The target, an OmpA-like domain-containing protein from Alphaproteobacteria: MGLFAGACQSPPPPPPASLQEPFSWVIFFDDGSVAIKDQDRQTLDQAAKWSGTLFGSPAPPVWQLCLVGHSDNTGSEASNLALSRRRGEVVKTYLVERGLPKERLAVFAVGSAKPMVATPPNTHESQNRRVELAFQRRASEEAYKAACDR

The starting design, a 71-residue minibinder: SDEERYREKVEFTREVAESLVAIKREKGIDVDELVRIIEELESRENGFLVMVNGKIFFTPEIMRVLEELFA

Predicted complex (target, then binder):
């Protein structure tokens, strides 16, 4: 059985289908919509469960959840910014209804400025219509804002 | 750089695990076995996280530990 002893050259395994990105989640929206789809509720409920537990930590750091709203580039800059903010606020409302303290949830809106998929102008792109959720450390009020701008 | 992102995320993961351990201990729950597993995973290359095509994921081992700490 010499294959194992001398042949550690197999390609790296593909990521398992169930691998989870650490401490971040994303959900997607239909064109112009702020409605949370049924298929995304499991994602948001997981984010709420992790957040609710972690927010109870008796020791530093103080944890927060950042909700960053996005749009594709099919509207005016102002319209896209407003839409991206409304998406984040709908997600925040959902999480508060799930029991999270609103003061630990921050909404940031970037409009179409930070696409997941680069597209020509005025292009419908479902992967860009999204809200990203991520844990961040909170050292101060200013750090709270800065952490979510990442 | 990917190396900096990875290293920062490993440290972030350790801090989350420590927070969860602190929560369990404040409630009087014995998590010493989980702490030993965390320490062993931390000592390994890619014990907490793996990077695949520039994306960072939990290893199954740390995910199982975190889920048990969340339970």
């Amino acid at each position: 059985m010499g294959l194992f002893a001398g042949a550690c050259q197999s390609p790296p395994p593909p990521p398992p289908a169930s691998l989870q990105e650490p401490f971040s989640w994303v959900i997607f929206f239909d064109d112009g919509s702020v409605a949370i789809k049924d298929q995304d509720r499991q994602t948001l409920d997981q984010a709420a469960k992790w957040s609710g537990t972690l927010f109870g930590s008796p020791a530093p750091p103080v944890w927060q959840l950042c909700l960053v709203g996005h749009s594709d580039n099919t509207g005016s800059e102002a319209s896209n910014l407003a839409l991206s903010r409304r998406r984040g606020e709908v997600v925040k409302t959902y999480l508060v209804e799930r029991g999270l303290p609103k003061e630990r949830l921050a909404v940031f809106a970037v409009g179409s400025a930070k696409p997941m998929v680069a597209t020509p102008p005025n292009t419908h792109e479902s992967q860009n219509r999204r809200v990203e959720l991520a844990f961040q450390r909170r050292a101060s009020e200013e750090a709270y804002k800065a952490a979510c701008d990442r | 750089s990917d190396e900096e992102r990875y290293r920062e995320k490993v440290e972030f993961t350790r801090e989350v695990a420590e927070s969860l351990v602190a929560i369990k201990r404040e409630k009087g729950i014995d998590v010493d076995e989980l702490v030993r597993i965390i320490e062993e995973l931390e000592s390994r290359e890619n014990g907490f996280l793996v990077m695949v095509n520039g994306k960072i994921f939990f290893t199954p081992e740390i995910m199982r530990v975190l889920e048990e700490l969340f339970a």

The site combined a proline-rich target loop, running through Gln20, Glu21, Pro22 and Phe23, with a helix bearing Trp50, Thr53 and Leu54 and strands bearing Trp63, Phe135 and Arg137. The binder's first helix lay across Phe23, Leu54 and Trp63, its second strand followed the loop, and its third helix covered Trp50. All structures and binding effects described here, however plausible, were computed rather than measured. Each design was made from the running best, initially the starting sequence, and mutations always refer to the binder.

According to the model, E15Y with V50I likely left binding unchanged, and the starting design was kept. Binder Glu15 had packed against target Trp63 and formed a salt bridge with Arg137. The tyrosine reached target Ala59 and Trp63 but could not supply the charge. The pose shifted and binder Glu11 took over the salt bridge, which may have compensated. Binder position 50 made no lasting contact in either form.

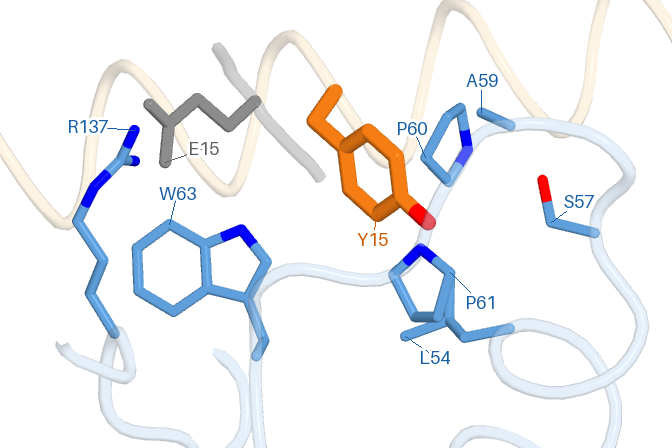
E15Y near target Ala59, Trp63 and Arg137, with the old side chain gray, the new one orange and target residues blue. Each close-up shows one of several predicted models, with close polar atoms joined by dashes; the text follows the consensus of the predictions, so the two can differ.

The affinity of the E8R, E11M, S19L, I56V variant was estimated to be far below that of the running best. It had no reliable pose. Binder Ser19 had hydrogen-bonded to target Trp63, which a leucine side chain cannot do, and Ile56 had rested on target Pro22. Neither glutamate had a steady contact, though replacing both made the binder less acidic.

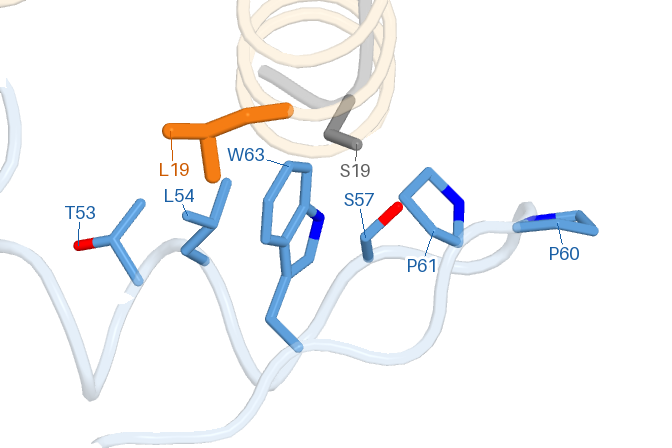
S19L, laid onto the earlier pose, near target Leu54, Ser57 and Trp63.

With V16I and K55R, the binder was predicted to bind much as before, and neither mutation was kept. Binder Ile16 met the same target residues as the valine, Phe23, Leu54 and Trp63, suggesting room for an extra methyl group. Binder Arg55 formed a salt bridge with target Glu21, which the lysine had only grazed, while Leu66 lost touch with target Trp50.

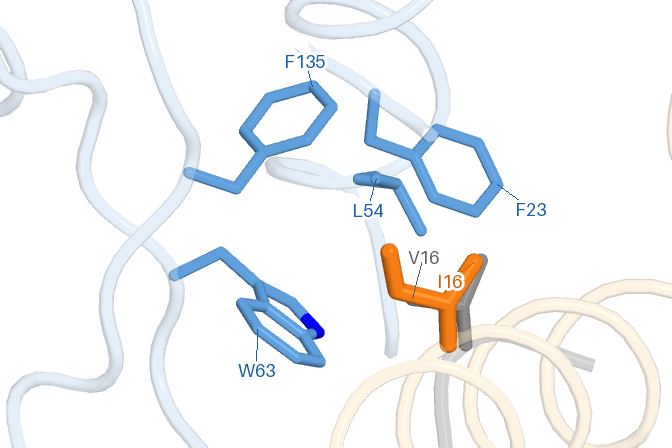
V16I among target Phe23, Leu54, Trp63 and Phe135.

For K9R, F12H, A22G and F57Y, the predicted outcome was a large loss of affinity. The model could not place this binder confidently. Its Phe12 had sat among target Phe23, Trp63, Phe135, Gln136 and Arg137, a largely aromatic pocket that probably suits histidine less well. Glycine may also have loosened the helix, and the other mutations altered contacts along the target loop, so no single cause stood out.

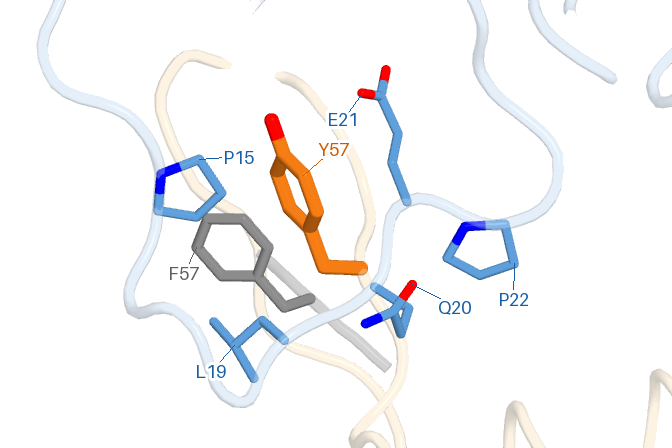
F57Y beside target Leu19, Gln20 and Glu21.

The F57H, F58V variant was expected to bind far less avidly than the running best. No dependable pose emerged. Binder Phe57 had lain along target Leu19, Gln20 and Glu21, while Phe58 packed against Gln20, Pro22, Phe23 and Trp50 and made a backbone hydrogen bond to Gln20. Shrinking both side chains plausibly removed much of the strand's nonpolar support.

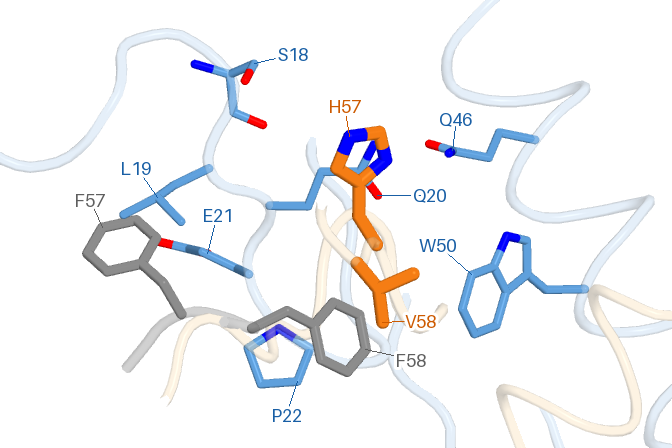
F58V and F57H, laid onto the earlier pose, near target Gln20, Pro22 and Trp50.

The model suggested that E8R, A22E, E26R and M63Q together greatly diminished binding. The binder's placement was uncertain. Its Ala22 and Glu26 had touched target Pro58, and Met63 had packed on target Gln20 and Trp50. Glutamine is near methionine in size, but its polar amide may be a poorer cover for a tryptophan ring.

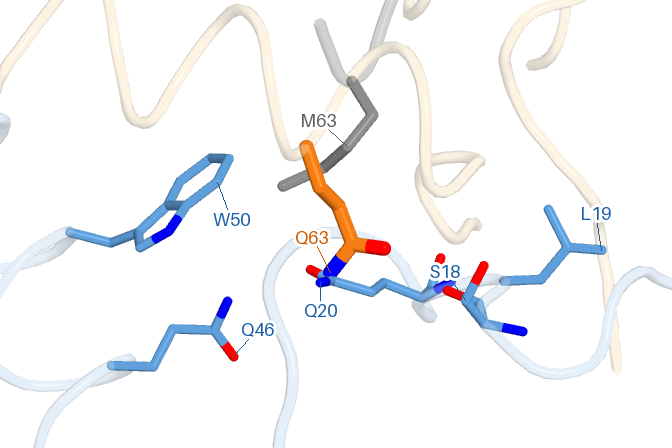
M63Q, laid onto the earlier pose, near target Gln20 and Trp50.

The E11F, E15L, V52S, F58W variant had a lower estimated affinity than the running best. Binder Trp58 kept the phenylalanine's partners and its backbone hydrogen bond. Leu15 still touched target Trp63 but lost Arg137, and this time no Glu11 remained to stand in. Ser52 gave up the valine's contact with target Pro15, and binder Ser19 lost its hydrogen bond to Trp63.

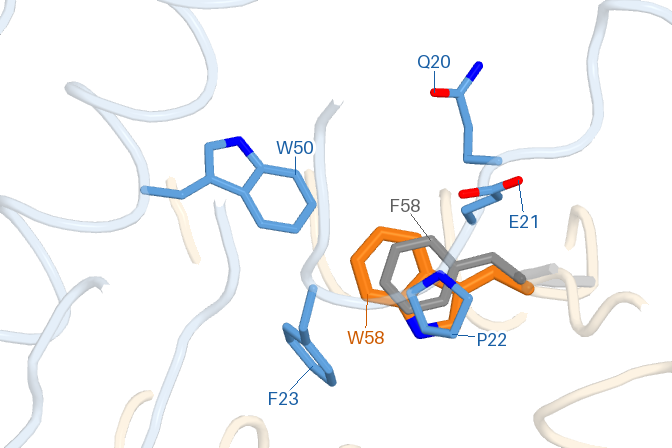
F58W against target Gln20, Pro22, Phe23 and Trp50.

Given T13I and F57S, the binder was predicted to bind less readily. Its pose was too uncertain to read new contacts. Binder Thr13 had touched target Phe23, and serine at 57 could offer little of the broad surface that phenylalanine had laid along the target loop. Either mutation could have contributed.

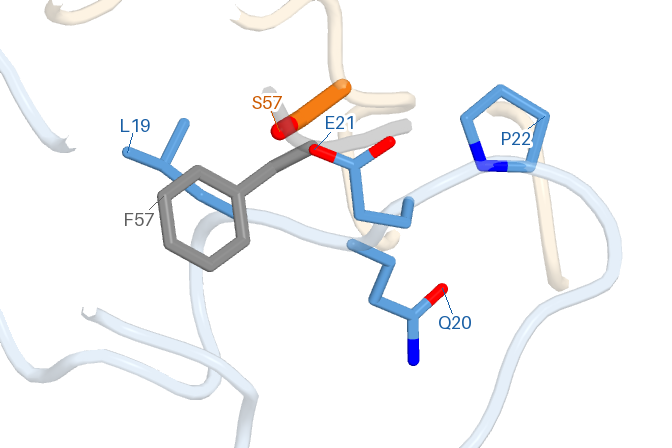
F57S beside target Leu19, Gln20 and Glu21.

For E11Y with L20N, the prediction was a steep drop in affinity. Again there was no trustworthy pose. Binder Glu11 had lacked a steady partner, whereas Leu20 had packed on target Leu54. That made L20N the likelier cause, since an amide is costly to bury against a leucine.

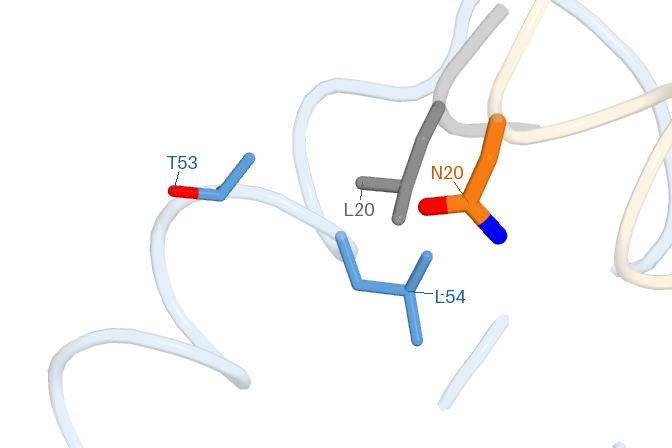
L20N, laid onto the earlier pose, near target Thr53 and Leu54.

The F12I, L20G, I23V, F58L variant was expected to bind much less avidly than the running best. The model found no convincing pose. Every mutation shrank a nonpolar contact: binder Phe12 in the aromatic pocket, Leu20 on target Leu54, Ile23 on target Thr53, Gly56 and Ser57, and Phe58 on the loop and Trp50. Their separate costs could not be told apart.

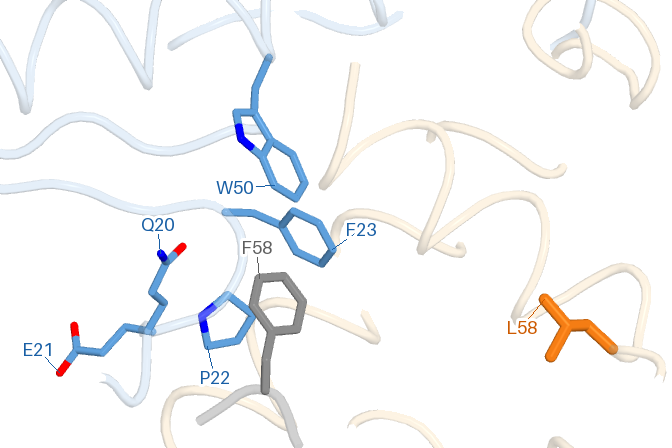
F58L, laid onto the earlier pose, near target Pro22, Phe23 and Trp50.

By the model's account, N53D with K55Q greatly enhanced binding, and this design became the running best. Neither new side chain held a steady target contact, and Lys55 had only brushed target Glu21. Elsewhere, binder Ser19 gained packing on target Trp63, Ile23 on Leu54 and Phe70 on Phe23, while Leu66 left Trp50. The effect may have been indirect, through charge or the binder's own shape, but the contacts did not explain its size.

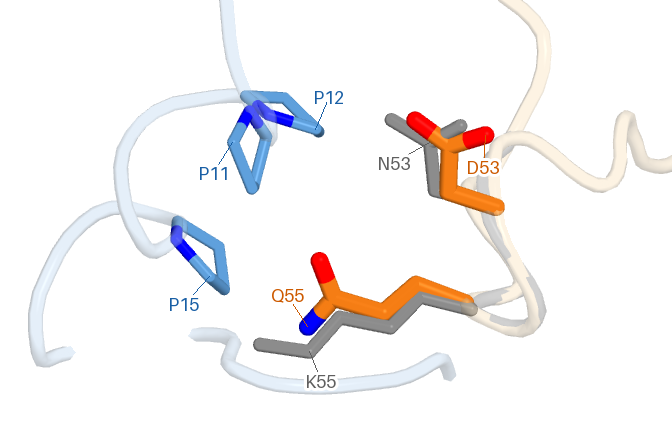
K55Q and N53D, with the old binder laid onto the new pose, near target Pro11, Pro12 and Pro15.

The affinity of the F12D, L66N variant was estimated to be far below that of the new running best. Binder Asp12 only grazed target Arg137, vacating the pocket that phenylalanine had filled. Asn66 kept the leucine's contact with target Phe23, adding Pro22 and a hydrogen bond to the Phe23 backbone, and the pose shifted. The new bond apparently could not make up for the lost nonpolar packing.

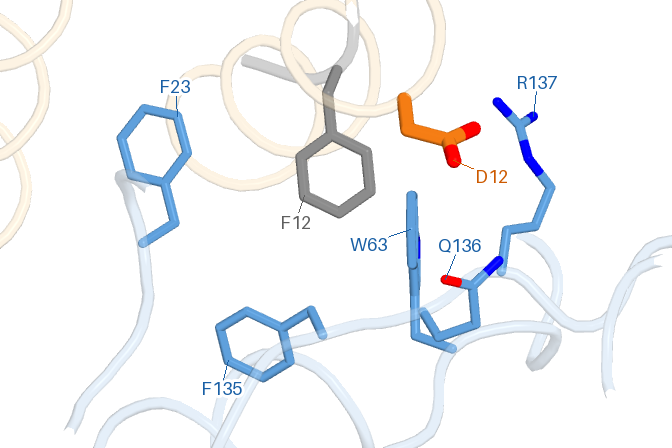
F12D near target Phe23, Trp63, Phe135 and Arg137.

Carrying F12H and L66K, the binder was predicted to bind far less readily. Its His12 hydrogen-bonded to the backbone of target Phe135 but lost the phenylalanine's packing. Lys66 reached target Pro22, Phe23 and Trp50, bringing a charge to a nonpolar patch. The pose moved, and binder Met63 came off Trp50.

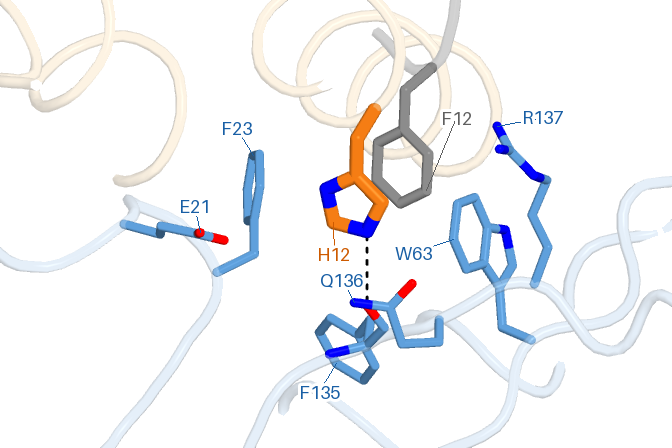
F12H near target Phe23, Trp63 and Phe135.

For R5Y with L66H, the predicted outcome was a loss of affinity. In the running best, binder Arg5 had formed a salt bridge with target Glu21; the tyrosine packed on target Arg150 instead. His66 still met target Phe23, though with a more polar surface than leucine. Either could explain the decline, which came despite added loop contacts from binder Phe57 and Phe58.

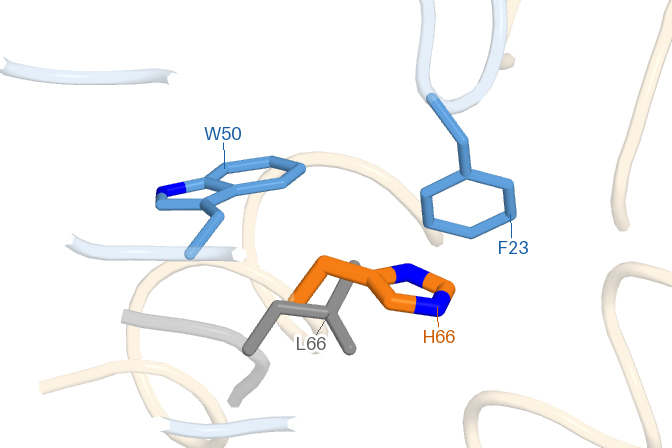
L66H beside target Phe23 and Trp50.

The E26L, I56M, L66I, A71S variant was expected to bind much less avidly than the running best. It lacked a credible pose. Binder Glu26, Ile56 and Leu66 had touched target Pro58, Pro22 and Phe23 respectively, and Ala71 had skimmed target Lys49. The mutations were mostly conservative, and the old contacts gave no clear reason for so large a fall.

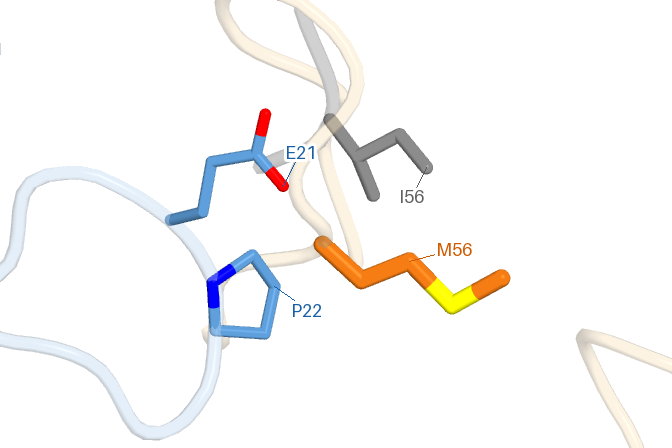
I56M, laid onto the earlier pose, near target Glu21 and Pro22.

The model indicated that F12Y with E15V sharply diminished binding. Binder Tyr12 retained target Phe23, Trp63 and Phe135 and hydrogen-bonded to the Phe135 backbone, but lost Gln136 and Arg137. Val15 packed on target Pro61 and Trp63, leaving the Arg137 salt bridge to binder Glu11. A similar handover had accompanied E15Y without penalty, so the extra hydroxyl, or valine's poor fit to a helix, may have mattered more.

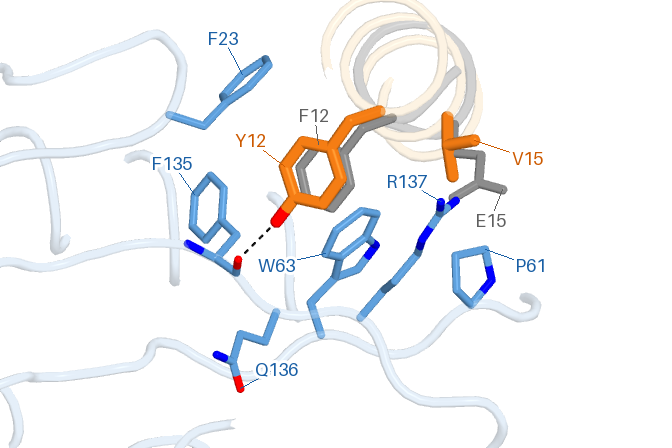
F12Y and E15V near target Phe23, Pro61, Trp63, Phe135 and Arg137.

The E15R, Q55G, I56L, F70W variant had a far lower estimated affinity than the running best. No pose was reliable. Binder Arg15 would put a positive charge beside target Arg137, and glycine could weaken the second strand. Tryptophan might also crowd the space that binder Phe70 had occupied among target Phe23, Trp50, Thr53 and Phe135.

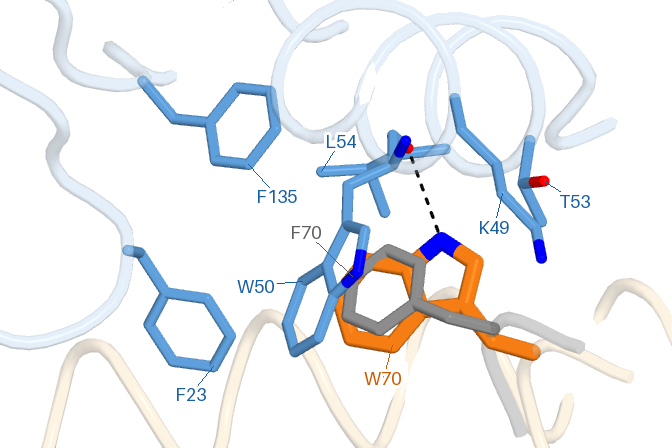
F70W among target Phe23, Trp50, Thr53 and Phe135.

With K9Q, I23V, Q55R and E67D, the binder was predicted to bind more readily, and it became the running best. Binder Gln9 stayed on target Pro22, Val23 kept Gly56 and Ser57 but lost Leu54, and Asp67 just reached Trp50. Arg55 formed a salt bridge with target Glu21, binder Phe57 gained packing there, and Phe58 made its backbone hydrogen bond to Gln20. A firmer hold on the loop was a plausible reason, although the same salt bridge had brought no net gain alongside V16I.

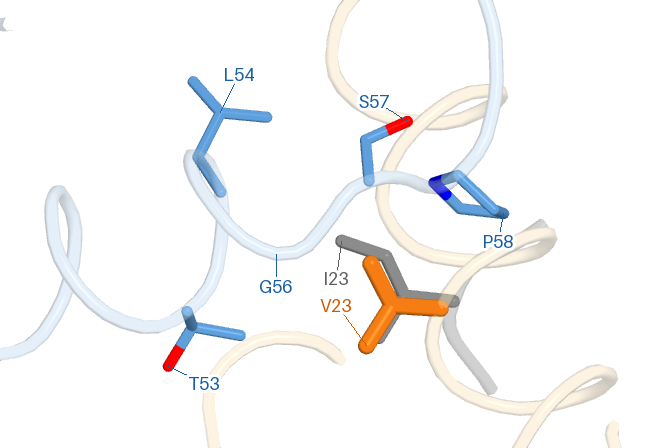
I23V near target Leu54, Gly56 and Ser57.

For E15L with L20Y, the prediction was a large loss of affinity. Binder Leu15 kept target Trp63 but forfeited the Arg137 salt bridge. Tyr20 retained the leucine's packing on target Thr53 and Leu54, added Ser57, and hydrogen-bonded to the backbone there. However, binder Ser19 came away from Trp63 and Ala22 from Pro58, suggesting that the bulky ring disturbed the helix's seating.

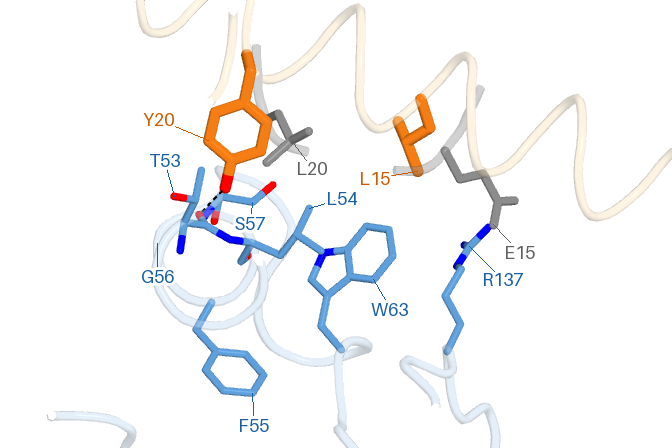
L20Y and E15L near target Thr53, Leu54, Ser57, Trp63 and Arg137.

The best design overall came from K9Q, I23V, Q55R and E67D, with N53D carried forward. It was predicted to bind far better than the start, with a confidently modelled interface.

Its sequence: SDEERYREQVEFTREVAESLVAVKREKGIDVDELVRIIEELESRENGFLVMVDGRIFFTPEIMRVLDELFA

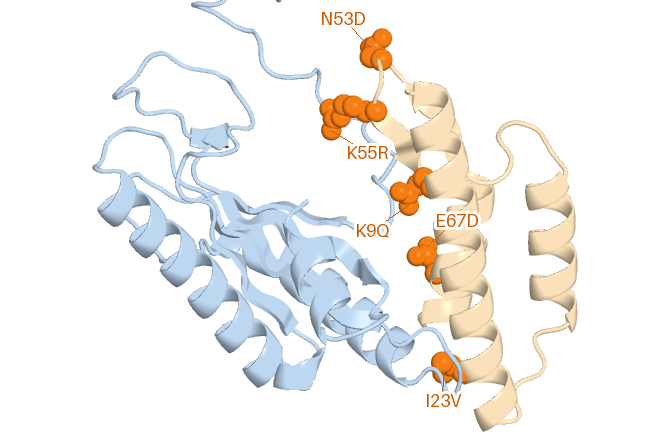
The final complex, with the target pale blue, the binder pale orange and side chains that differ from the start as orange spheres.

The predictions favored a nonpolar core around target Phe23, Trp50, Leu54 and Trp63. On the binder, that meant phenylalanine at 12 in the aromatic pocket, valine or isoleucine at 16, leucine at 20, phenylalanines at 57 and 58 along the target loop, and Met63, Leu66 and Phe70 over Trp50. At the rim, they favored Ser19 hydrogen-bonded to target Trp63, an acidic side chain within reach of target Arg137, and a backbone hydrogen bond from binder residue 58 to target Gln20. Both improvements left this core intact and involved binder position 55, first as glutamine alongside Asp53, then as arginine facing target Glu21.

Every design that replaced binder Phe12, Leu20, Phe57, Phe58 or Leu66 was predicted to bind worse, although no mutation was tested alone. On that evidence, the predictions argued against shrinking these side chains, making them polar, or trading their close packing for a new hydrogen bond.